The target is an XRE family transcriptional regulator from Eubacteriales.

Target sequence: MAFYEKISDYIEQNGIKQTFIADKCGWTKQKLYNLLHGRNRISVEDYEAICEALSVPFDFFCTKKTKTTSGS

Starting minibinder sequence: SRAMLRELRRRIRELRRRARTPRLKRQAREMMRNLRRIERLLEGFLAMPAAVLAFAITELENGLERGEAEQAAPYVERGLRRVEREIRRARAAQ

A model of the two together, with the target as the first chain:
């Protein structure tokens, strides 16, 4: 799944308003809408801002998350 | 962190093998060079902005899976440059 799909699913499932996220990111509603519908690709800066607005770890939507170091 | 670097290296090699245009082959080579610079810088710190590296891995994986490698490549590169800048800033500030 692409980032915009994972993020869209998360906010919908948790009843989070897009306006809340846009306000916390300092963005227009249109900018966030375009990102969450895949019209514009999400940059690393956009991704970080979204994770901050949602109060989740920055690796929350990534396919590989490190819960503990494997010791290598 | 090192596991994430090994995974990213593997995915960049896959991108290079599957690239169908000279432009994408060049982008893949640049990504590998950037990754090697990052690896050398990290030998002295043991720590890494894991979220930024994880972003780059995820973006590359999604690009390859969706046939969007060309569109994803500049975003992957931007992520890798961000990791490098963060590390260089920390080293220079000592």
């Amino acid at each position: 799944m692409a980032f915009y799909e994972k993020i869209s699913d998360y906010i919908e499932q948790n009843g989070i308003k897009q306006t809340f996220i846009a306000d916390k990111c300092g963005w227009t509603k249109q900018k966030l809408y375009n990102l969450l519908h895949g019209r514009n690709r999400i940059s690393v800066e956009d991704y970080e801002a979204i994770c901050e607005a949602l109060s989740v770890p920055f690796d929350f939507f990534c396919t590989k998350k490190t819960k503990t170091t494997s010791g290598s | 962190s090192r596991a994430m670097l090994r995974e990213l290296r593997r995915r960049i090699r896959e991108l290079r093998r599957r690239a169908r245009t000279p432009r994408l082959k060049r982008q893949a080579r640049e990504m590998m060079r950037n990754l090697r610079r990052i690896e050398r810088l990290l030998e002295g710190f043991l720590a890494m902005p894991a979220a930024v590296l994880a972003f780059a891995i995820t973006e590359l994986e999604n690009g390859l899976e969706r046939g969007e490698a060309e569109q994803a490549a500049p975003y992957v590169e931007r992520g890798l440059r961000r990791v490098e800048r963060e590390i260089r800033r920390a080293r220079a500030a000592q």

All structures and binding outcomes described here are computed predictions, not measurements.

The first round makes the replacement Arg2Ser in helix 1 of the binder, where the arginine has no lasting contact with the target. The variant ranks about level with the starting design, which remains the baseline. Serine finds no steady partner either, so this side chain probably contributes little to recognition.

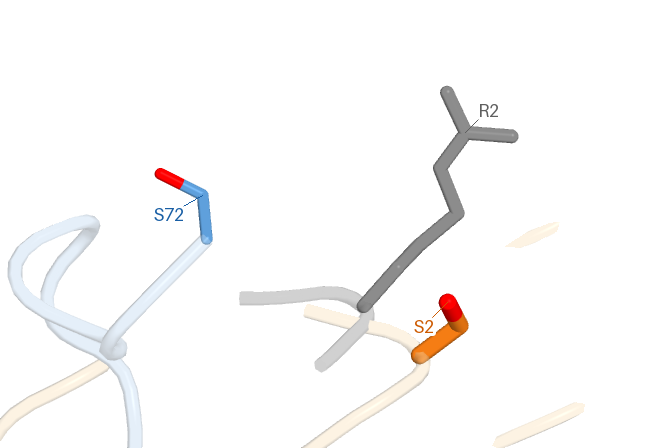
Binder replacement Arg2Ser with target Ser72, showing the old side chain in gray, the new one in orange and the target residue in blue. The close-ups each come from a single predicted structure, whose polar contacts are dashed; the discussion ignores those that don't recur across predictions.

Arg82Ala, in helix 4, removes a salt bridge to target Glu48. Predicted binding is essentially unchanged, and the baseline stays. Ala82 only grazes target Val44, but binder Arg78 now rests against target Ser43, and binder Arg85 pairs with target Glu45. These neighboring arginines may make up for the loss.

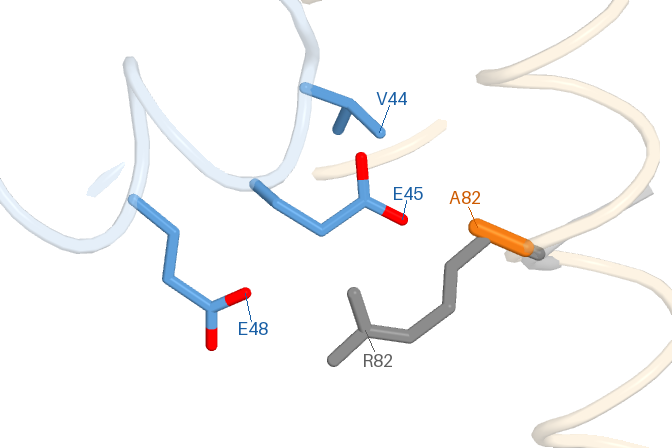
Arg82Ala with target Val44, Glu45 and Glu48.

Ala54Phe + Glu68Ser enlarges a helix 3 residue lying against target Cys62 and removes a helix 4 salt bridge to target Arg41. The pair ranks lower and is dropped. No reliable binding arrangement emerges. Crowding by the ring or loss of the charge pair could each be responsible.

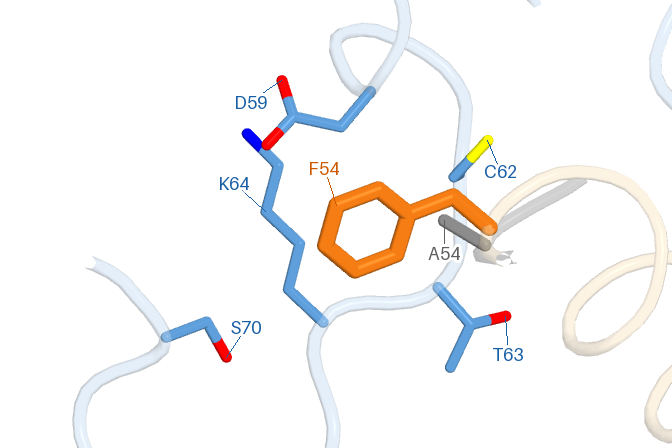
Ala54Phe with target Asp59, Cys62, Thr63 and Lys64.

In Ala3Ser + Tyr75Ala, the helix 1 alanine has no steady partner, whereas the helix 4 tyrosine lies across target Arg41, Ile42 and Ser43. Together the replacements are predicted to weaken binding, and neither is kept. The binder's placement becomes uncertain. Loss of the broad aromatic surface is the likelier cause, although it is not tested alone.

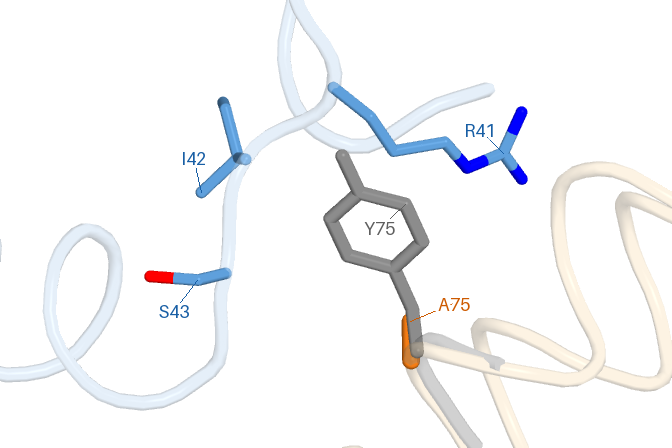
Tyr75Ala beside target Arg41, Ile42 and Ser43.

Glu68His changes only the helix 4 glutamate that pairs with target Arg41. This variant ranks lower, so glutamate stays. The complex has no dependable geometry. Histidine is mostly uncharged at neutral pH and is probably a poor substitute for a carboxylate opposite arginine.

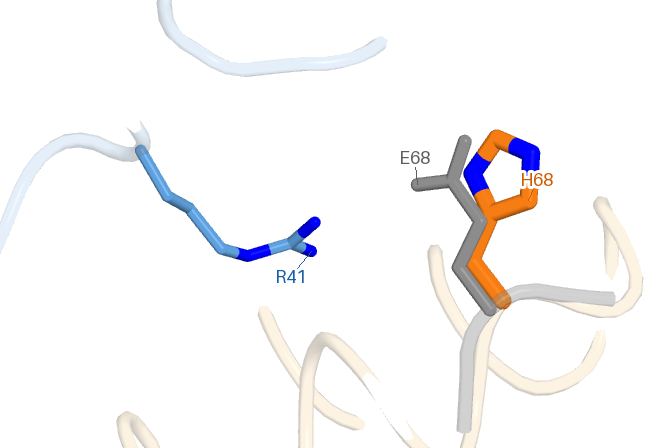
Glu68His with target Arg41.

Ala51Asp puts an acid in helix 3, where alanine touches target Phe58. The replacement is predicted to strengthen binding and enters the baseline. Asp51 still lies against Phe58, and binder Arg82 gains contact with target Val44. A small adjustment in how the helices sit may help, but the contacts do not clearly explain the preference for aspartate.

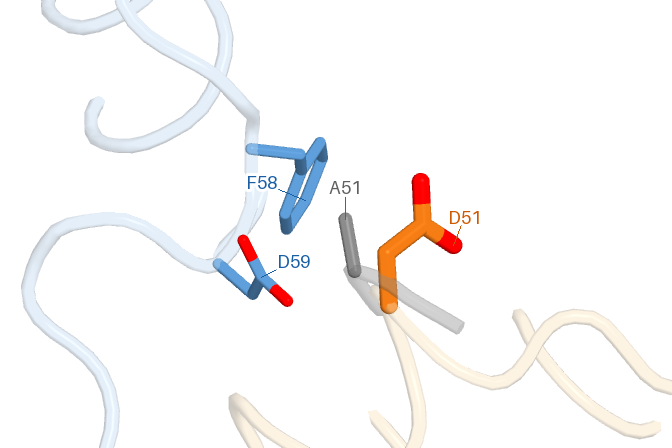
Ala51Asp beside target Phe58 and Asp59.

Phe55Leu alters the helix 3 residue nestled among target Phe3, Ser43, Val44 and Tyr47. It ranks far lower than the baseline and is discarded. The binder can no longer be placed with confidence. Leucine is hydrophobic but smaller and without a flat ring, which suggests that this largely nonpolar pocket selects for size and shape too.

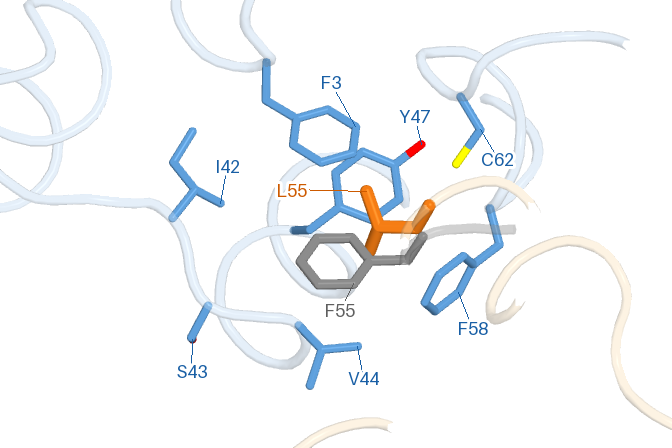
Phe55Leu, overlaid on the earlier design's pose, among target residues including Phe3, Ser43, Val44 and Tyr47.

Phe55Trp replaces the same phenylalanine, in the same pocket, with an indole-bearing residue. The design ranks higher and becomes the baseline, now carrying Asp51 and Trp55. Tryptophan keeps the old contacts and also reaches target Phe58. Elsewhere, binder Ala50 meets target Thr66, and binder Thr58 gains a hydrogen bond to target Thr63. The larger ring system plausibly fills the pocket more completely.

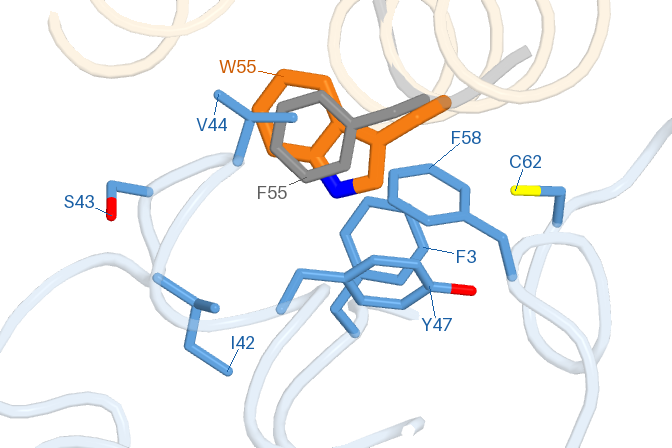
Phe55Trp among target residues including Phe3, Val44, Tyr47 and Phe58.

Gln71Glu adds a negative charge at a helix 4 position that just brushes target Arg41. The ranking hardly moves, and glutamine is retained. Glu71 rests against Arg41 without forming a salt bridge, while binder Arg66 gains a hydrogen bond to target Tyr4. Since binder Glu59 and Glu68 already pair with Arg41, another acid may have little to add.

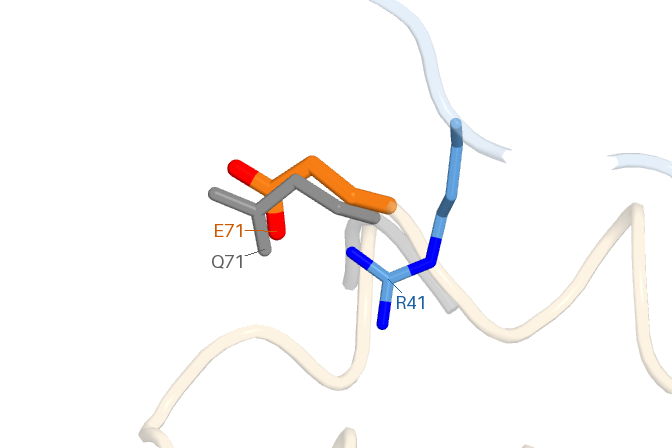
Gln71Glu with target Arg41.

Asp51Ala + Ile57Val reverses the earlier replacement beside target Phe58 and shortens a helix 3 residue with no stable target contact. Binding is predicted to weaken, and the baseline stands. Ala51 still touches Phe58, and Val57 remains unengaged. Binder Met48 and Trp55 gain contacts with target Phe58 and Cys62, respectively, while binder Ala50 and Arg82 lose theirs with target Thr66 and Val44. The result agrees with the earlier preference for Asp51, though the valine may contribute.

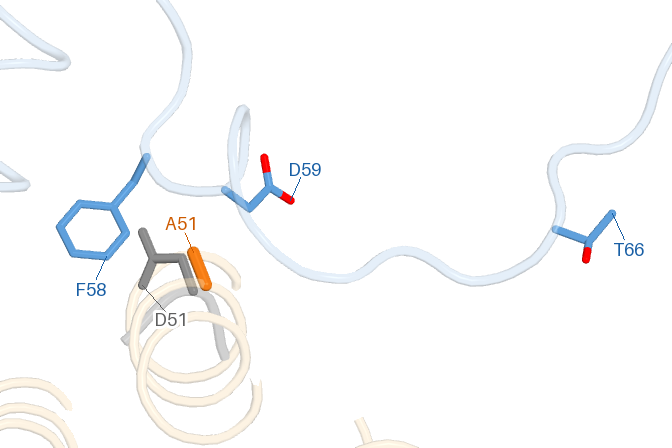
Asp51Ala with target Phe58, Asp59 and Thr66.

Ala47Pro changes a helix 3 alanine that makes no persistent contact with the target. The variant ranks far lower and is set aside. The binder docks differently, with Pro47 against target Ser43. Proline restricts the backbone and lacks an amide hydrogen, so it may distort the helix that presents Asp51 and Trp55.

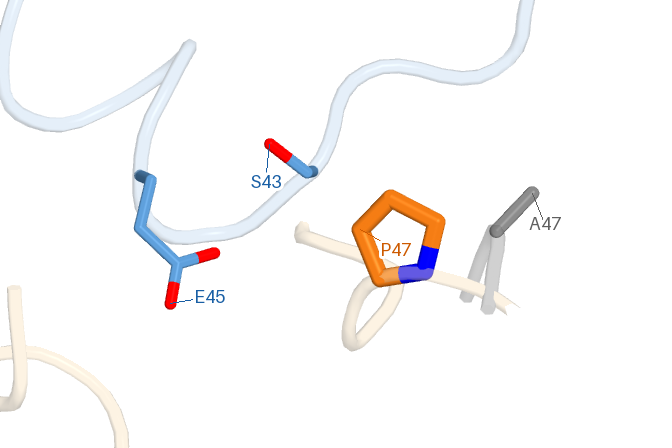
Ala47Pro with target Ser43 and Glu45, the old binder overlaid on the new pose.

Gln71Tyr introduces a ring where the binder's glutamine lightly touches target Arg41. This replacement is predicted to weaken binding greatly and is not adopted. No well-defined complex results. Because the similarly sized glutamate is tolerated in place of glutamine, tyrosine's bulk may be what disturbs the arrangement around Arg41.

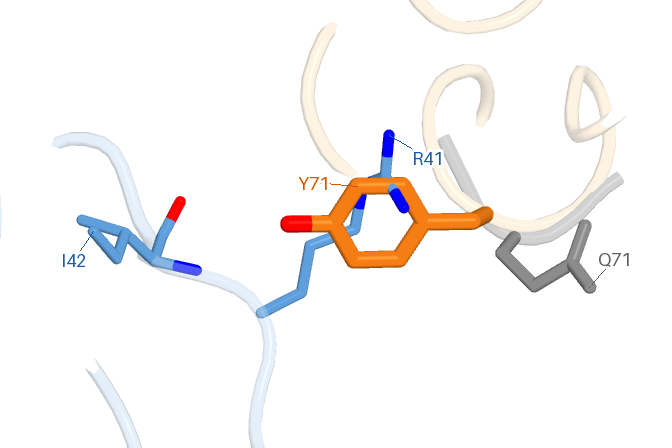
Gln71Tyr, superimposed on the earlier design's pose, with target Arg41 and Ile42.

Glu68Met + Arg82Leu makes two charged helix 4 residues nonpolar. In the baseline, Glu68 pairs with target Arg41, while Arg82 touches target Val44 and pairs with target Glu48. The combination ranks far lower and is abandoned. Its docking is unresolved. Earlier rounds tolerate alanine at 82 but not histidine at 68, which casts suspicion on the lost glutamate without clearing the leucine.

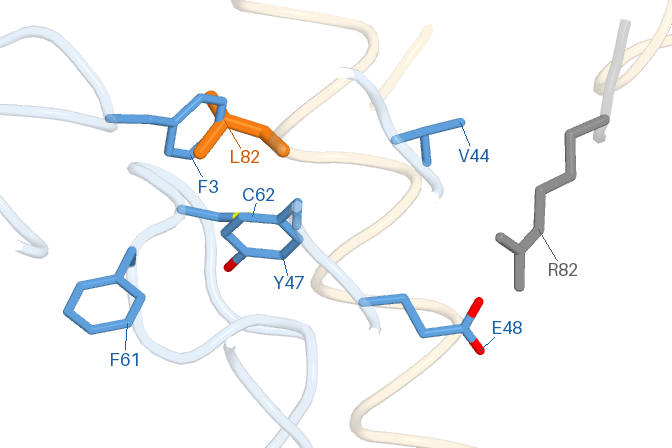
Arg82Leu, overlaid on the earlier design's pose, with target residues including Val44, Tyr47 and Glu48.

Asp51Ser + Trp55Met changes two helix 3 residues that touch target Phe58, with the tryptophan also contacting target Phe3, Ser43, Val44 and Tyr47. Predicted binding weakens sharply, leaving the baseline as it is. The new side chains cannot be located reliably on the target. A slender, flexible methionine probably underfills the pocket, as leucine seems to, but the serine's share cannot be separated.

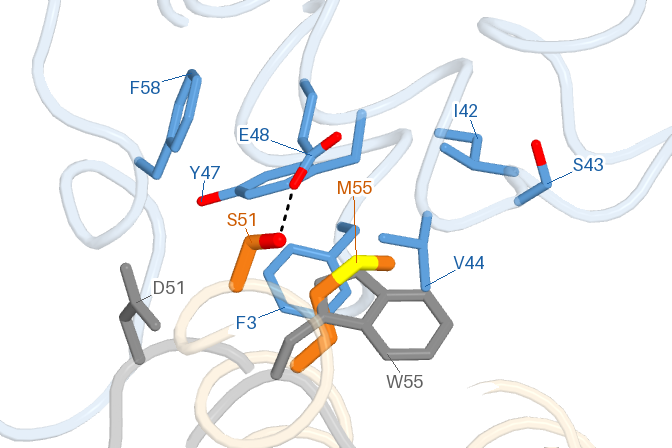
Asp51Ser + Trp55Met with target residues including Phe3, Val44, Tyr47 and Phe58.

Glu59Ala removes the helix 3 salt bridge to target Arg41. The design ranks far lower, and the glutamate is kept. No convincing placement is found even though binder Glu68 is still present. Arg41 thus appears to need acidic partners from both helix 3 and helix 4.

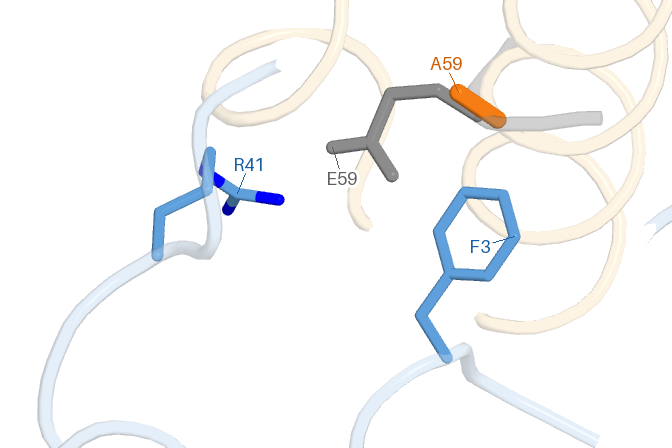
Glu59Ala with target Phe3 and Arg41.

Met4Arg + Leu42Glu places charges in helix 1 and in a binder loop, at positions with no regular target contact. The pair is predicted to strengthen binding greatly, and both replacements join the baseline. Arg4 forms a salt bridge with target Asp59, whereas Glu42 has no steady partner. Binder Arg11 now hydrogen bonds to the backbone of target Cys62 and lies along target Lys64, and binder Met48 meets target Phe58. In exchange, binder Ala50 and Ala54 lose contact with target Thr66 and Cys62, and binder Thr58 gives up its hydrogen bond to the backbone of target Thr63. Bringing helix 1 into the interface is a plausible explanation, although neither replacement is tested alone.

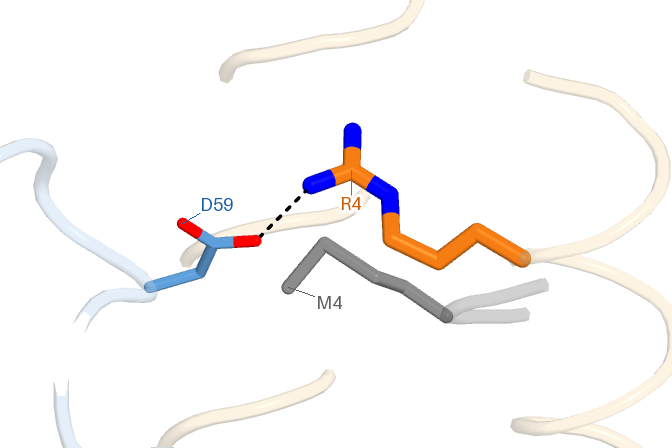
Met4Arg with target Asp59, the old binder superimposed on the new pose.

Gly63Ile + Ala72Leu enlarges small residues in helices 3 and 4, each in glancing contact with target Arg41. This variant ranks far lower and is not carried forward. Its position on the target is uncertain. Either larger side chain could crowd Arg41 or push apart the helices that hold its acidic partners.

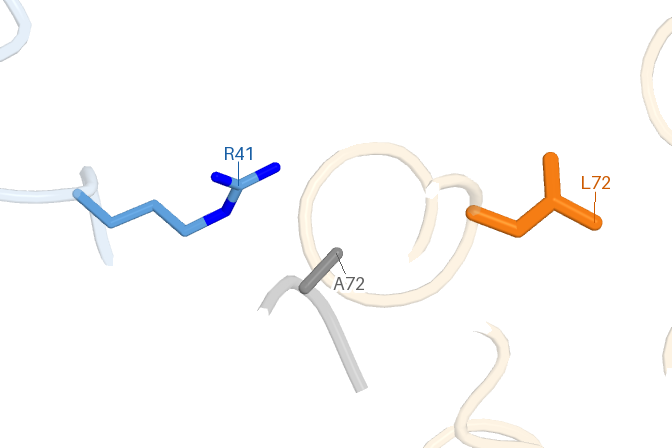
Ala72Leu, overlaid on the earlier design's pose, with target Arg41.

Arg4Ile + Glu61Gln removes the helix 1 salt bridge to target Asp59 and neutralizes a helix 3 residue that only skims target Lys64. A large weakening of binding is predicted, so the baseline holds. The binder shifts to a different arrangement, with Ile4 against target Val44 and Tyr47 and Gln61 lacking a stable partner. This fits a role for Arg4 in orienting the binder, though the change at 61 may also matter.

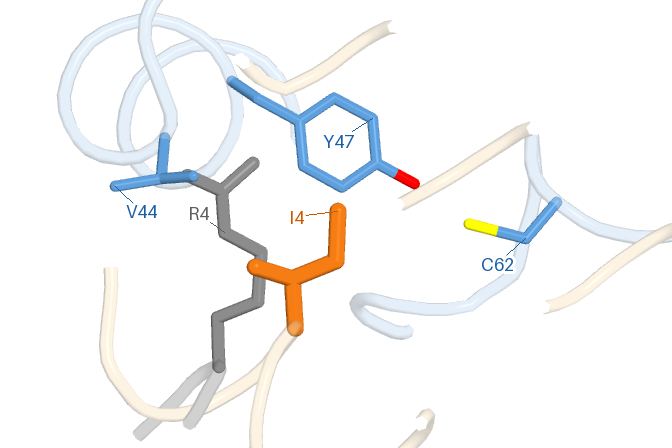
Arg4Ile with target Val44, Tyr47 and Cys62, the old binder overlaid on the new pose.

The best design overall carries Met4Arg + Leu42Glu + Ala51Asp + Phe55Trp. It ranks far higher than the starting design, and its interface is predicted with confidence.

Final sequence: SRARLRELRRRIRELRRRARTPRLKRQAREMMRNLRRIERLEEGFLAMPADVLAWAITELENGLERGEAEQAAPYVERGLRRVEREIRRARAAQ

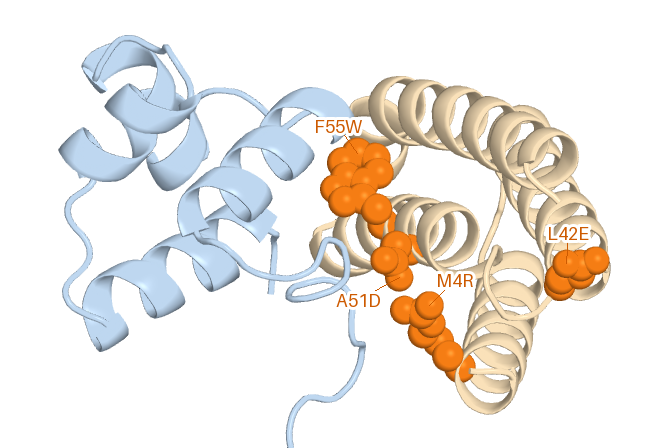
The final complex, with the target in pale blue, the binder in pale orange and side chains that differ from the start as orange spheres.

The predictions favor a large aromatic residue at binder position 55, where tryptophan ends up among target Phe3, Ser43, Val44, Tyr47, Phe58 and Cys62. Tryptophan ranks above phenylalanine, and leucine far below it. Around this anchor, binder Met48, Asp51 and Val52 cover target Phe58, and binder Thr58 meets target Phe3 and Cys62. Aspartate is preferred to alanine at 51 for unclear reasons, despite lying near the like charge of target Asp59.

The other focus is target Arg41, for which the predictions favor glutamates at binder positions 59 and 68 and, less certainly, tyrosine at 75. They also favor an engaged helix 1, with Arg4 facing target Asp59 and Arg11 reaching the target backbone, an arrangement seen here together with binder Glu42. The salt bridge from binder Arg82 appears dispensable. The changes to avoid are a smaller, nonaromatic residue at 55, loss of either acid beside target Arg41, proline at 47, and added bulk at 71 or at 63 and 72 together.